The target is the FimD/PapC C-terminal domain-containing protein from Klebsiella, and the binder is an antibody Fv.

Target sequence: MKISYQARQGYPLLITVTGAAHPLPFGTEVHDASGRTVGYVGQGGQIYARVEQVRGVLTVRAGEQSCRLAYVLSNGQAETLEQLSLRCE

Starting heavy and light variable domains, each numbered sequentially along its chain: VH: EVQLVESGGGLVQPGGSLRLSCAASGFTIYSSWIHWVRQAPGKGLEWVGWIIEMLGTSNYADSVKGRFTISADTSKNTAYLQMNSLRAEDTAVYYCARHSSDKSSDPNGYLDTVYWGQGTLVTVSS VL: DIQMTQSPSSLSASVGDRVTITCRASQDISYYLAWYQQKPGKAPKLLIYSASSLQSGVPSRFSGSGSGTDFTLTISSLQPEDFATYYCQQLYSASWTFGQGTKVEIK

This is the structural model for those sequences.
């Protein structure tokens, strides 16, 4: 039996977060509305994620604080990293 | 102890190909930001690209886009830099680097740090 | 891309001197700035991360300051082992960029 690799599904995102009281910790998990981990906090407090829908809500929880990020993709291209600036709410 | 060890460097002719390896220990490549950085002889540091395998996401400097590909093999905890269509200006020491949180100084991960390998030399010459 | 402009490009100083190296970012990068020391034939060694935090094992004569666009590395009393090239690096963007380097030579 040959082992097959599938191309990654969804849309890769790079999110600049504004309005957070404190920088988001590097490596913090980012969850979609269903609670699945879809990304992580990376360089500069930015979020790297891969989402399956062109709109939705992401949540980042760091200790007692949480950050809700609503997104709408303008391009929706799976091979292109879409860059967004989203307010932490 | 976090360690990164590059290998696979050598002499290659222009137009040729070479694959570099970055073997990691003390952390898991799968969920890590792994960067490749190069330094031409007598020159400064130039970012080449990054990968985070868990998200299937990578990006490259314009100078190498289309010619270089970064990949990872999680079963071997190793990242790779596949270099194709090599040119004389690709001659450099190639480093892999891990961008991570600094848990020794801030256990909550608010500060970030970078770990470097020792580098492997690629010479592109006739 | 975020340009990192480092100055001076080189300097000569005596043991015991206070040395200051500056780095300017082309946009606000907050505190996402690292300083490295590199000696010939070696990988860059991290000195300062997050603009001002001293890496473990780095002598306290090294310090970093600044935020936003203007950053400074200071060596309070230069030692013979500090002869090296120093680089700043922004970590605000995943497309890393480095200053062009400052070569510090002992008189």
């Amino acid at each position: 039996m040959k082992i097959s690799y599938q191309a990654r599904q969804g849309y890769p995102l790079l999110i600049t977060v504004t309005g957070a009281a404190h920088p988001l910790p590097f490596g913090t998990e980012v969850h979609d509305a269903s609670g699945r981990t879809v990304g992580y906090v990376g360089q500069g407090g930015q979020i790297y994620a891969r989402v399956e829908q062109v709109r939705g809500v992401l949540t980042v929880r760091a200790g007692e604080q949480s950050c809700r990020l609503a997104y709408v993709l303008s391009n929706g291209q799976a091979e292109t990293l879409e860059q967004l600036s989203l307010r932490c709410e | 102890e976090v360690q990164l060890v590059e290998s696979g460097g050598g002499l290659v002719q222009p137009g040729g190909s070479l694959r570099l390896s970055c073997a990691a220990s003390g952390f898991t490549i799968y969920s890590s930001w792994i960067h490749w950085v190069r330094q031409a002889p007598g020159k400064g540091l130039e970012w080449v690209g990054w990968i985070i395998e868990m998200l299937g996401t990578s990006n490259y400097a314009d100078s190498v886009k289309g010619r270089f590909t970064i990949s990872a093999d999680t079963s071997k905890n190793t990242a790779y830099l596949q270099m194709n269509s090599l040119r004389a200006e690709d001659t450099a020491v190639y480093y892999c680097a891990r961008h991570s949180s600094d848990k020794s100084s801030d256990p909550n991960g608010y500060l970030d740090t970078v770990y470097w390998g020792q580098g492997t030399l690629v010479t592109v010459s006739s | 891309d975020i340009q990192m402009t480092q100055s001076p490009s080189s300097l000569s100083a005596s043991v015991g001197d206070r040395v200051t190296i500056t780095c300017r970012a082309s946009q606000d990068i907050s505190y996402y700035l690292a300083w490295y020391q590199q000696k010939p034939g070696k990988a860059p060694k991290l000195l300062i991360y997050s603009a001002s935090s001293l890496q473990s094992g780095v002598p306290s004569r090294f310090s970093g300051s600044g935020s936003g666009t203007d950053f400074t590395l200071t060596i309070s009393s230069l030692q013979p082992e500090d002869f090296a090239t120093y680089y700043c690096q922004q970590l605000y963007s995943a497309s890393w960029t480095f200053g062009q380097g400052t070569k510090v030579e002992i008189k």

Every structure and every effect described here is computed by a structural model, not measured; the effects are likely, but remain unverified.

After heavy H99F and light L91Q, the predicted affinity for the target is lower than that of the starting design, which stays the best design so far. Heavy H99, in CDR-H3, packs on target F26 and Q43 and hydrogen-bonds to Q43. Light L91, in CDR-L3, pairs backbone to backbone with target G44. The variant settles into no reliable pose, so its new contacts cannot be read. Phenylalanine keeps the aromatic ring but cannot replace histidine's hydrogen bond, which may contribute to the loss.

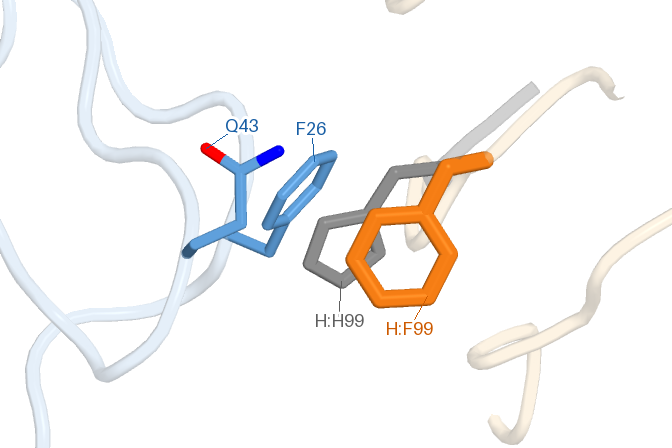
Heavy H99F laid onto the earlier design's pose, with the old side chain in gray, the new one in orange, and target F26 and Q43 in blue. Only one of the repeated predictions is pictured each time, with dashes for its possible hydrogen bonds; only those that persist from model to model count as bonds in the text.

Incorporating heavy W33F and heavy L55V is predicted to boost affinity, and both replacements are carried forward. Heavy W33, in CDR-H1, packs on target F26, Y40, G42 and Y48; F33 keeps all four and adds V41. In CDR-H2, V55 keeps L55's backbone hydrogen bond to target R50 and its packing on Y48, but exchanges G39 for A49. Nearby, heavy M54 gains contact with V38 and G39. The smaller side chains may simply fit more closely, though the two effects cannot be separated.

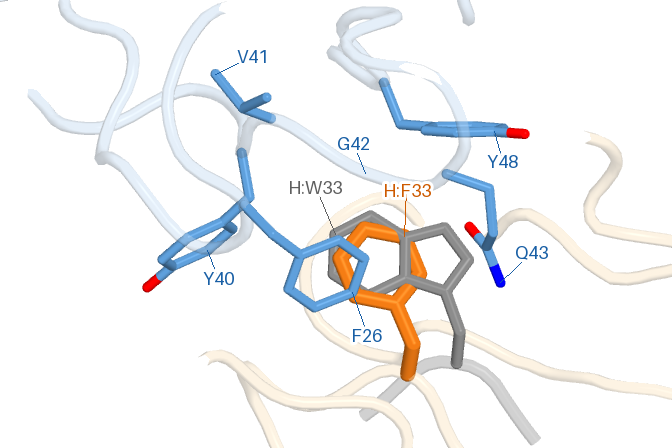
Heavy W33F beside target F26, Y40, V41, G42, Q43 and Y48.

In silico, heavy F33Y with light A94H should lower affinity for the target by a large margin, so the best design so far is unchanged. Heavy F33 lies among target F26, Y40, V41, G42 and Y48, while light A94, in CDR-L3, only grazes Q43 and Y48. The model finds no dependable pose for this variant. Tyrosine adds a polar hydroxyl to a side chain held mainly by packing, a plausible source of trouble, but the histidine may share the blame.

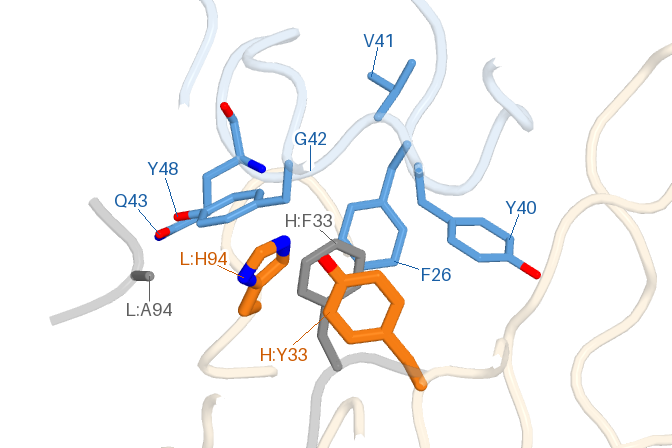
Heavy F33Y and light A94H, with target F26, Y40, V41, G42, Q43 and Y48.

After heavy S100A and light A94E, the predicted affinity for the target is higher, and this variant becomes the best design so far. Heavy residue 100, in CDR-H3, has only marginal contact with target F26 before and after. Light E94 gains a hydrogen bond to target Y48, which alanine's side chain cannot make. Elsewhere, heavy S101 gains a hydrogen bond to the backbone of F26. The new polar contacts are consistent with the gain, but do not show which replacement produces it.

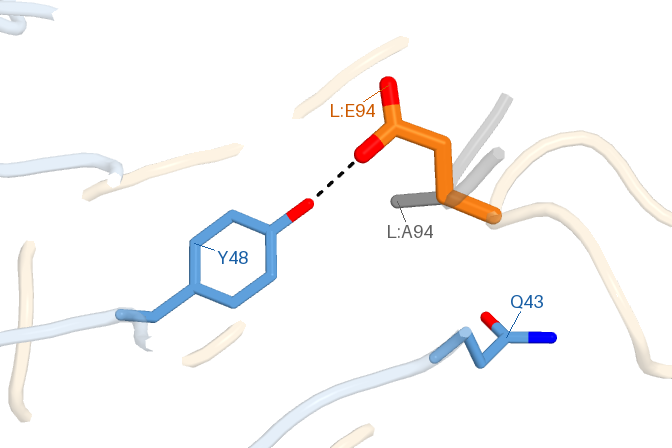
Light A94E near target Q43 and Y48.

Incorporating heavy S32G, heavy T113R and light Y31N is predicted to reduce affinity, and none of the three is kept. Heavy G32, in CDR-H1, gains a backbone hydrogen bond to target Y40. Heavy R113, in CDR-H3, and light N31, in CDR-L1, make no steady contact, like the residues they replace. The whole pose shifts, however: heavy V55 leaves target P12, and heavy S101 loses its hydrogen bond to the backbone of F26. Those losses may outweigh the new bond.

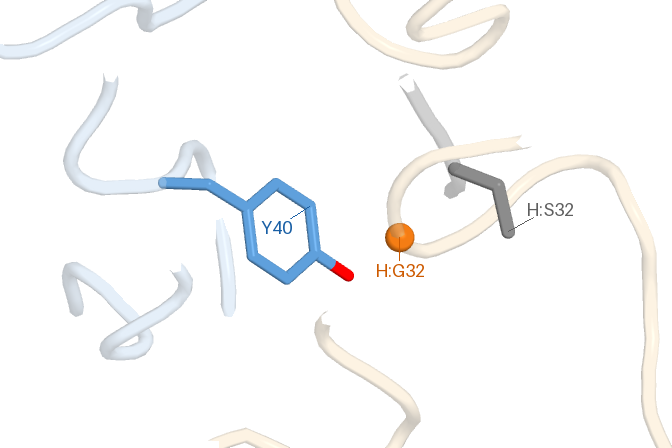
Heavy S32G near target Y40.

In silico, heavy I52L, heavy M54L and light W96M should raise affinity for the target, and all three are carried forward. In CDR-H2, L52 packs on target Y48, where I52 only brushed Y40. L54 keeps M54's packing on Y40, adds V38, and forms a backbone hydrogen bond to R50. In CDR-L3, M96 packs on F26, where W96 had little contact with the target. Better hydrophobic packing is a reasonable explanation, shared among the three; it comes despite heavy S101 losing its contacts with F26.

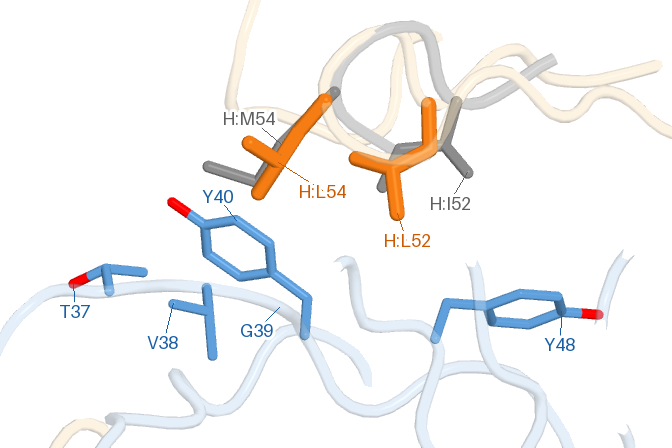
Heavy M54L and heavy I52L, with target T37, V38, G39, Y40 and Y48.

After heavy L54G, heavy H99Q and light S50D, the predicted affinity for the target is lower, and the best design so far stands. Heavy G54 gives up L54's packing on target V38 and Y40 and its backbone hydrogen bond to R50. Heavy Q99 still packs on F26, as H99 does here. Light D50, in CDR-L2, loses a slight contact with P25. The pose also shifts. Glycine has no side chain to fill leucine's place, which probably matters, although the other replacements may contribute.

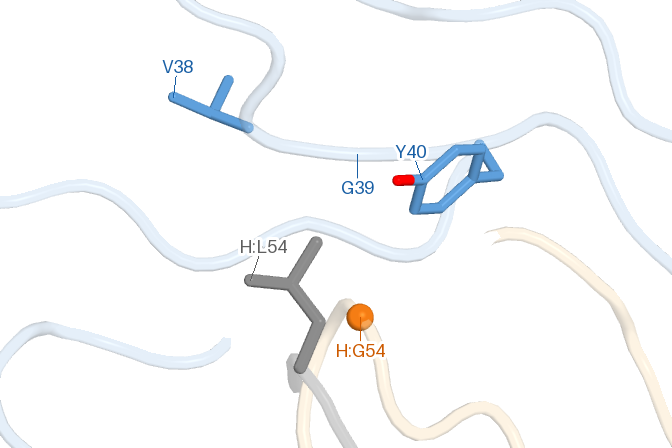
Heavy L54G near target V38, G39 and Y40.

Incorporating heavy L54K and heavy A100P is predicted not to alter affinity appreciably, so neither is adopted. K54 loses leucine's packing on target V38 and Y40 and its backbone hydrogen bond to R50, but its side chain hydrogen-bonds to the backbone of T37. P100 remains in slight contact with F26 and G27. A polar contact may thus offset lost packing at position 54.

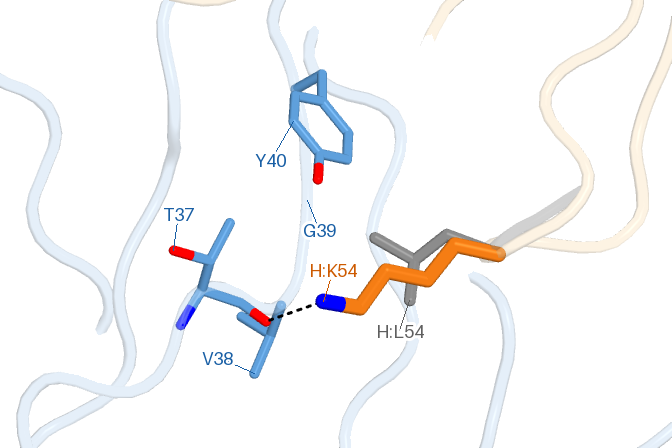
Heavy L54K, with target T37, V38, G39 and Y40.

In silico, heavy Y110D with light Y32F should not alter affinity for the target noticeably, and the best design so far is retained. Heavy Y110, in CDR-H3, packs on target A62 and G63; D110 touches nothing steadily. Light F32, in CDR-L1, keeps all of Y32's packing on P23, G44 and G45. The aromatic ring appears to do most of the work at light position 32, since losing the hydroxyl costs no listed contact.

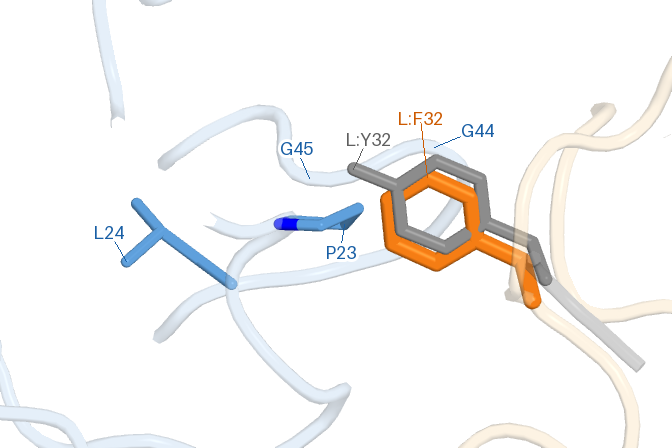
Light Y32F, with target P23, L24, G44 and G45.

After heavy E53Q and heavy H99I, the predicted affinity for the target is lower, and both replacements are dropped. Heavy E53, in CDR-H2, forms a salt bridge and a backbone hydrogen bond with target R8; Q53 retains only a faint contact. Heavy I99 still packs on F26. Glutamine is neutral and cannot pair with arginine's charge, a likely part of the loss, though H99I is not excluded.

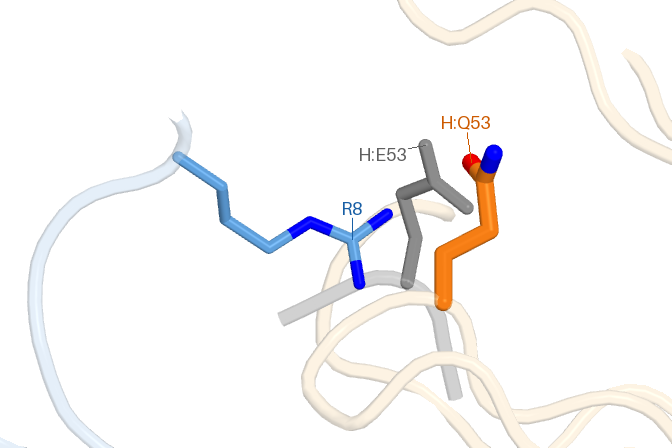
Heavy E53Q opposite target R8.

Incorporating heavy F33H and heavy L54N is predicted to reduce affinity severely, leaving the best design so far in place. H33 keeps only target F26, losing Y40, V41, G42 and Y48. N54 keeps the backbone hydrogen bond to R50 but loses its packing on V38 and Y40. The pose moves as well. Both replacements put more polar side chains where hydrophobic ones had packed, which fits the result without dividing the responsibility.

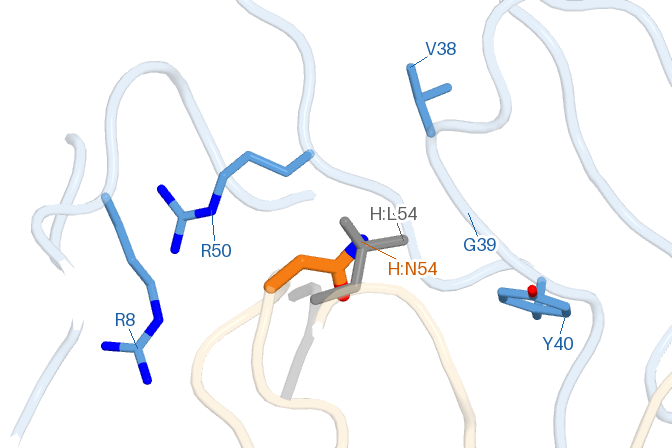
Heavy L54N, with target R8, V38, G39, Y40 and R50.

In silico, heavy Y30R with heavy T113R should raise affinity for the target, and the pair is carried forward. Heavy R30, in CDR-H1, sits near target R8, a like charge that offers no obvious benefit. Heavy R113 now packs on P25, where T113 had no steady contact. Heavy L54 loses its backbone hydrogen bond to R50. The new contact at P25 may help, but the contacts do not settle where the gain originates.

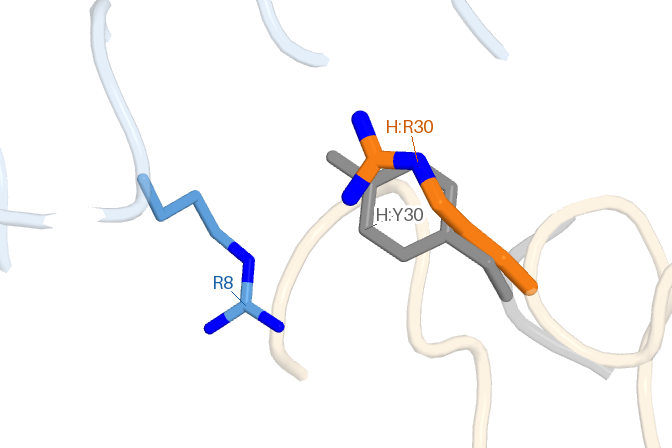
Heavy Y30R near target R8.

After heavy W50Y and heavy V55Y, the predicted affinity for the target is far lower, so neither replacement is kept. Both residues belong to CDR-H2: W50 packs on target Y48, while V55 packs on P12, Y48 and A49 and makes a backbone hydrogen bond to R50. No trustworthy pose emerges. Tyrosine is much larger than valine and may not fit at position 55, but the change at W50 could be equally costly.

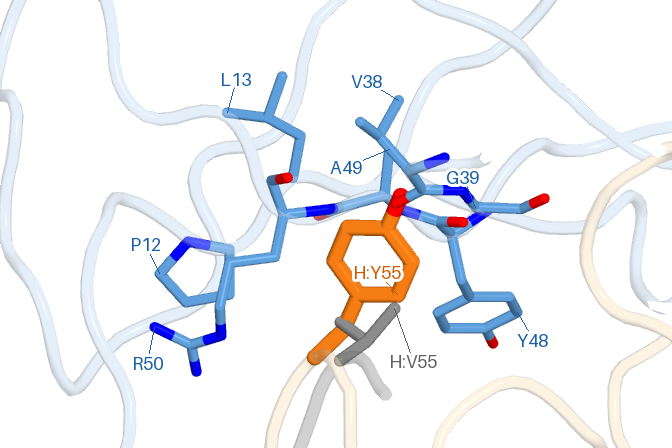
Heavy V55Y laid onto the earlier design's pose, with target P12, L13, V38, G39, Y48, A49 and R50.

Incorporating heavy S31G and heavy L52R is predicted to reduce affinity drastically, and the best design so far persists. S31, in CDR-H1, makes a backbone hydrogen bond to target Y40, on which L52 also packs. The model cannot place this variant with confidence. Arginine brings charge to a position that had served through hydrophobic packing, a plausible cause, with S31G's share unknown.

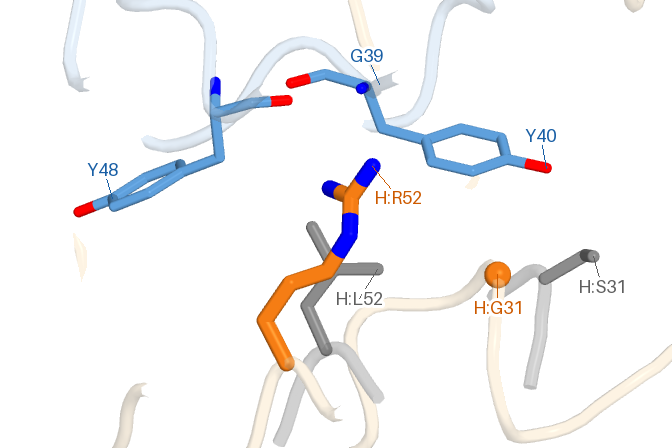
Heavy L52R and heavy S31G laid onto the earlier design's pose, with target G39, Y40 and Y48.

In silico, heavy S32G with light Y31N should raise affinity for the target, and both are carried forward. Heavy G32 makes a backbone hydrogen bond to target Y40, taking over from S31. Light N31 still packs on P23, and light Y32 gains side-chain hydrogen bonds to the backbones of L24 and G45. These same replacements accompanied a loss earlier, alongside T113R, which the design now already contains. Their effect therefore seems to depend on the surrounding sequence.

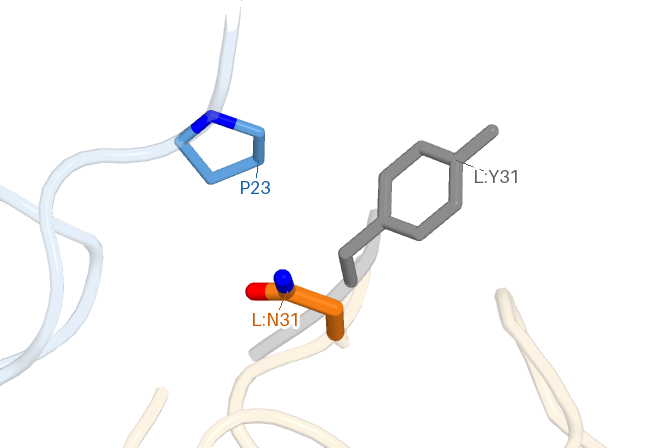
Light Y31N near target P23.

After heavy S104T and light Y32W, the predicted affinity for the target is about the same, and the best design so far is kept. Heavy S104, in CDR-H3, hydrogen-bonds to target E29 through both backbone and side chain; T104 only skims E29 and T37. Light W32 preserves Y32's packing and its hydrogen bond to the backbone of L24, but loses the one to G45. Retained aromatic packing may cushion these losses.

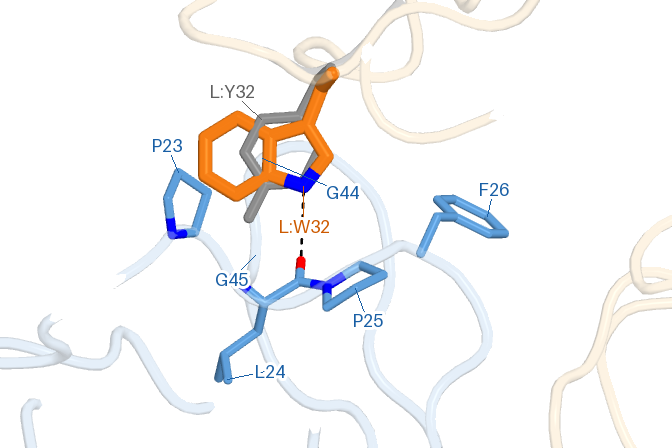
Light Y32W, with target P23, L24, P25, F26, G44 and G45.

Incorporating heavy H35L and light Y92K is predicted not to alter affinity meaningfully, so neither is adopted. Heavy H35, in CDR-H1, packs on target F26; L35 has no steady contact. Light K92, in CDR-L3, loses Y92's packing on G44 but keeps the backbone-to-backbone hydrogen bond there. That surviving bond may explain part of the tolerance.

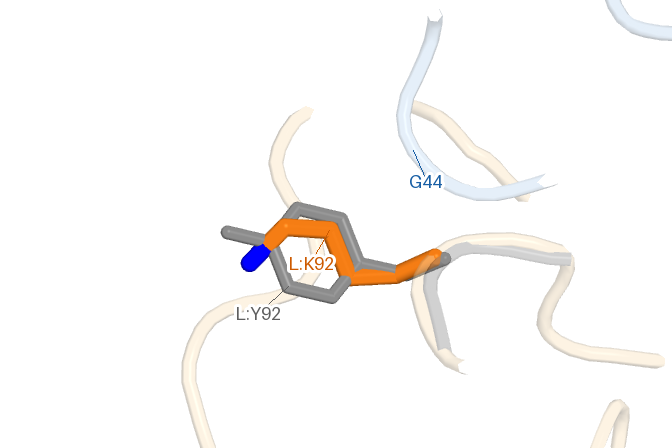
Light Y92K near target G44.

The overall best is the variant that added heavy S32G and light Y31N, with a predicted affinity far above that of the starting design.

Final heavy and light variable domains: VH: EVQLVESGGGLVQPGGSLRLSCAASGFTIRSGFIHWVRQAPGKGLEWVGWILELVGTSNYADSVKGRFTISADTSKNTAYLQMNSLRAEDTAVYYCARHASDKSSDPNGYLDRVYWGQGTLVTVSS VL: DIQMTQSPSSLSASVGDRVTITCRASQDISNYLAWYQQKPGKAPKLLIYSASSLQSGVPSRFSGSGSGTDFTLTISSLQPEDFATYYCQQLYSESMTFGQGTKVEIK

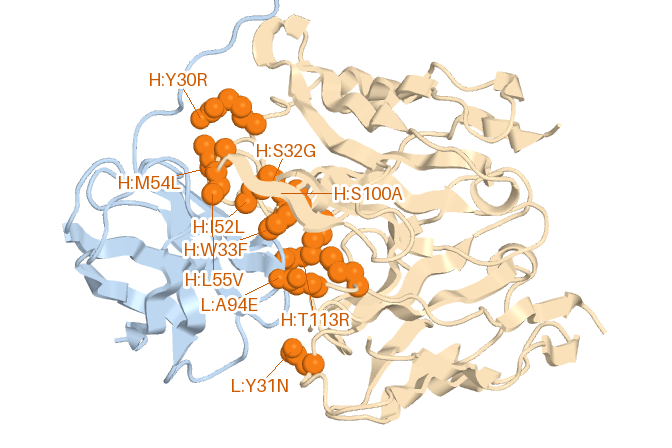
The whole final complex, with the target in pale blue, the binder in pale orange, and the side chains that differ from the start as orange spheres.

The predictions favor a hydrophobic heavy-chain center on this target. Phenylalanine at heavy 33 suits the pocket formed by F26, Y40, V41, G42 and Y48; the variants with tyrosine or histidine there fare far worse. Leucine at 52 and 54 and valine at 55 extend the packing across V38, Y40, Y48 and A49. Arginine at 52 and tyrosine at 55 are best avoided, as are glycine and asparagine at 54, where lysine is tolerated. These lessons remain provisional, because every replacement was tested in company.

Around that center, the predictions favor keeping W50 against Y48, the negative charge of E53 opposite R8, and H99 against F26. Phenylalanine, glutamine and isoleucine at 99 all appear in weaker variants, though never alone. R113, whose side chain hydrogen-bonds to the backbone of F26 in the final model, is a reasonable choice.

On the light chain, an aromatic residue at 32 suits P23, G44 and G45, while residues 91 and 92 hold G44 through their backbones. E94 and M96 accompany gains and contact Q43 and F26. Heavy 35, 104 and 110 look more forgiving. Glycine at heavy 32 with asparagine at light 31 is favored only in the later sequence background, a reminder to judge replacements in context.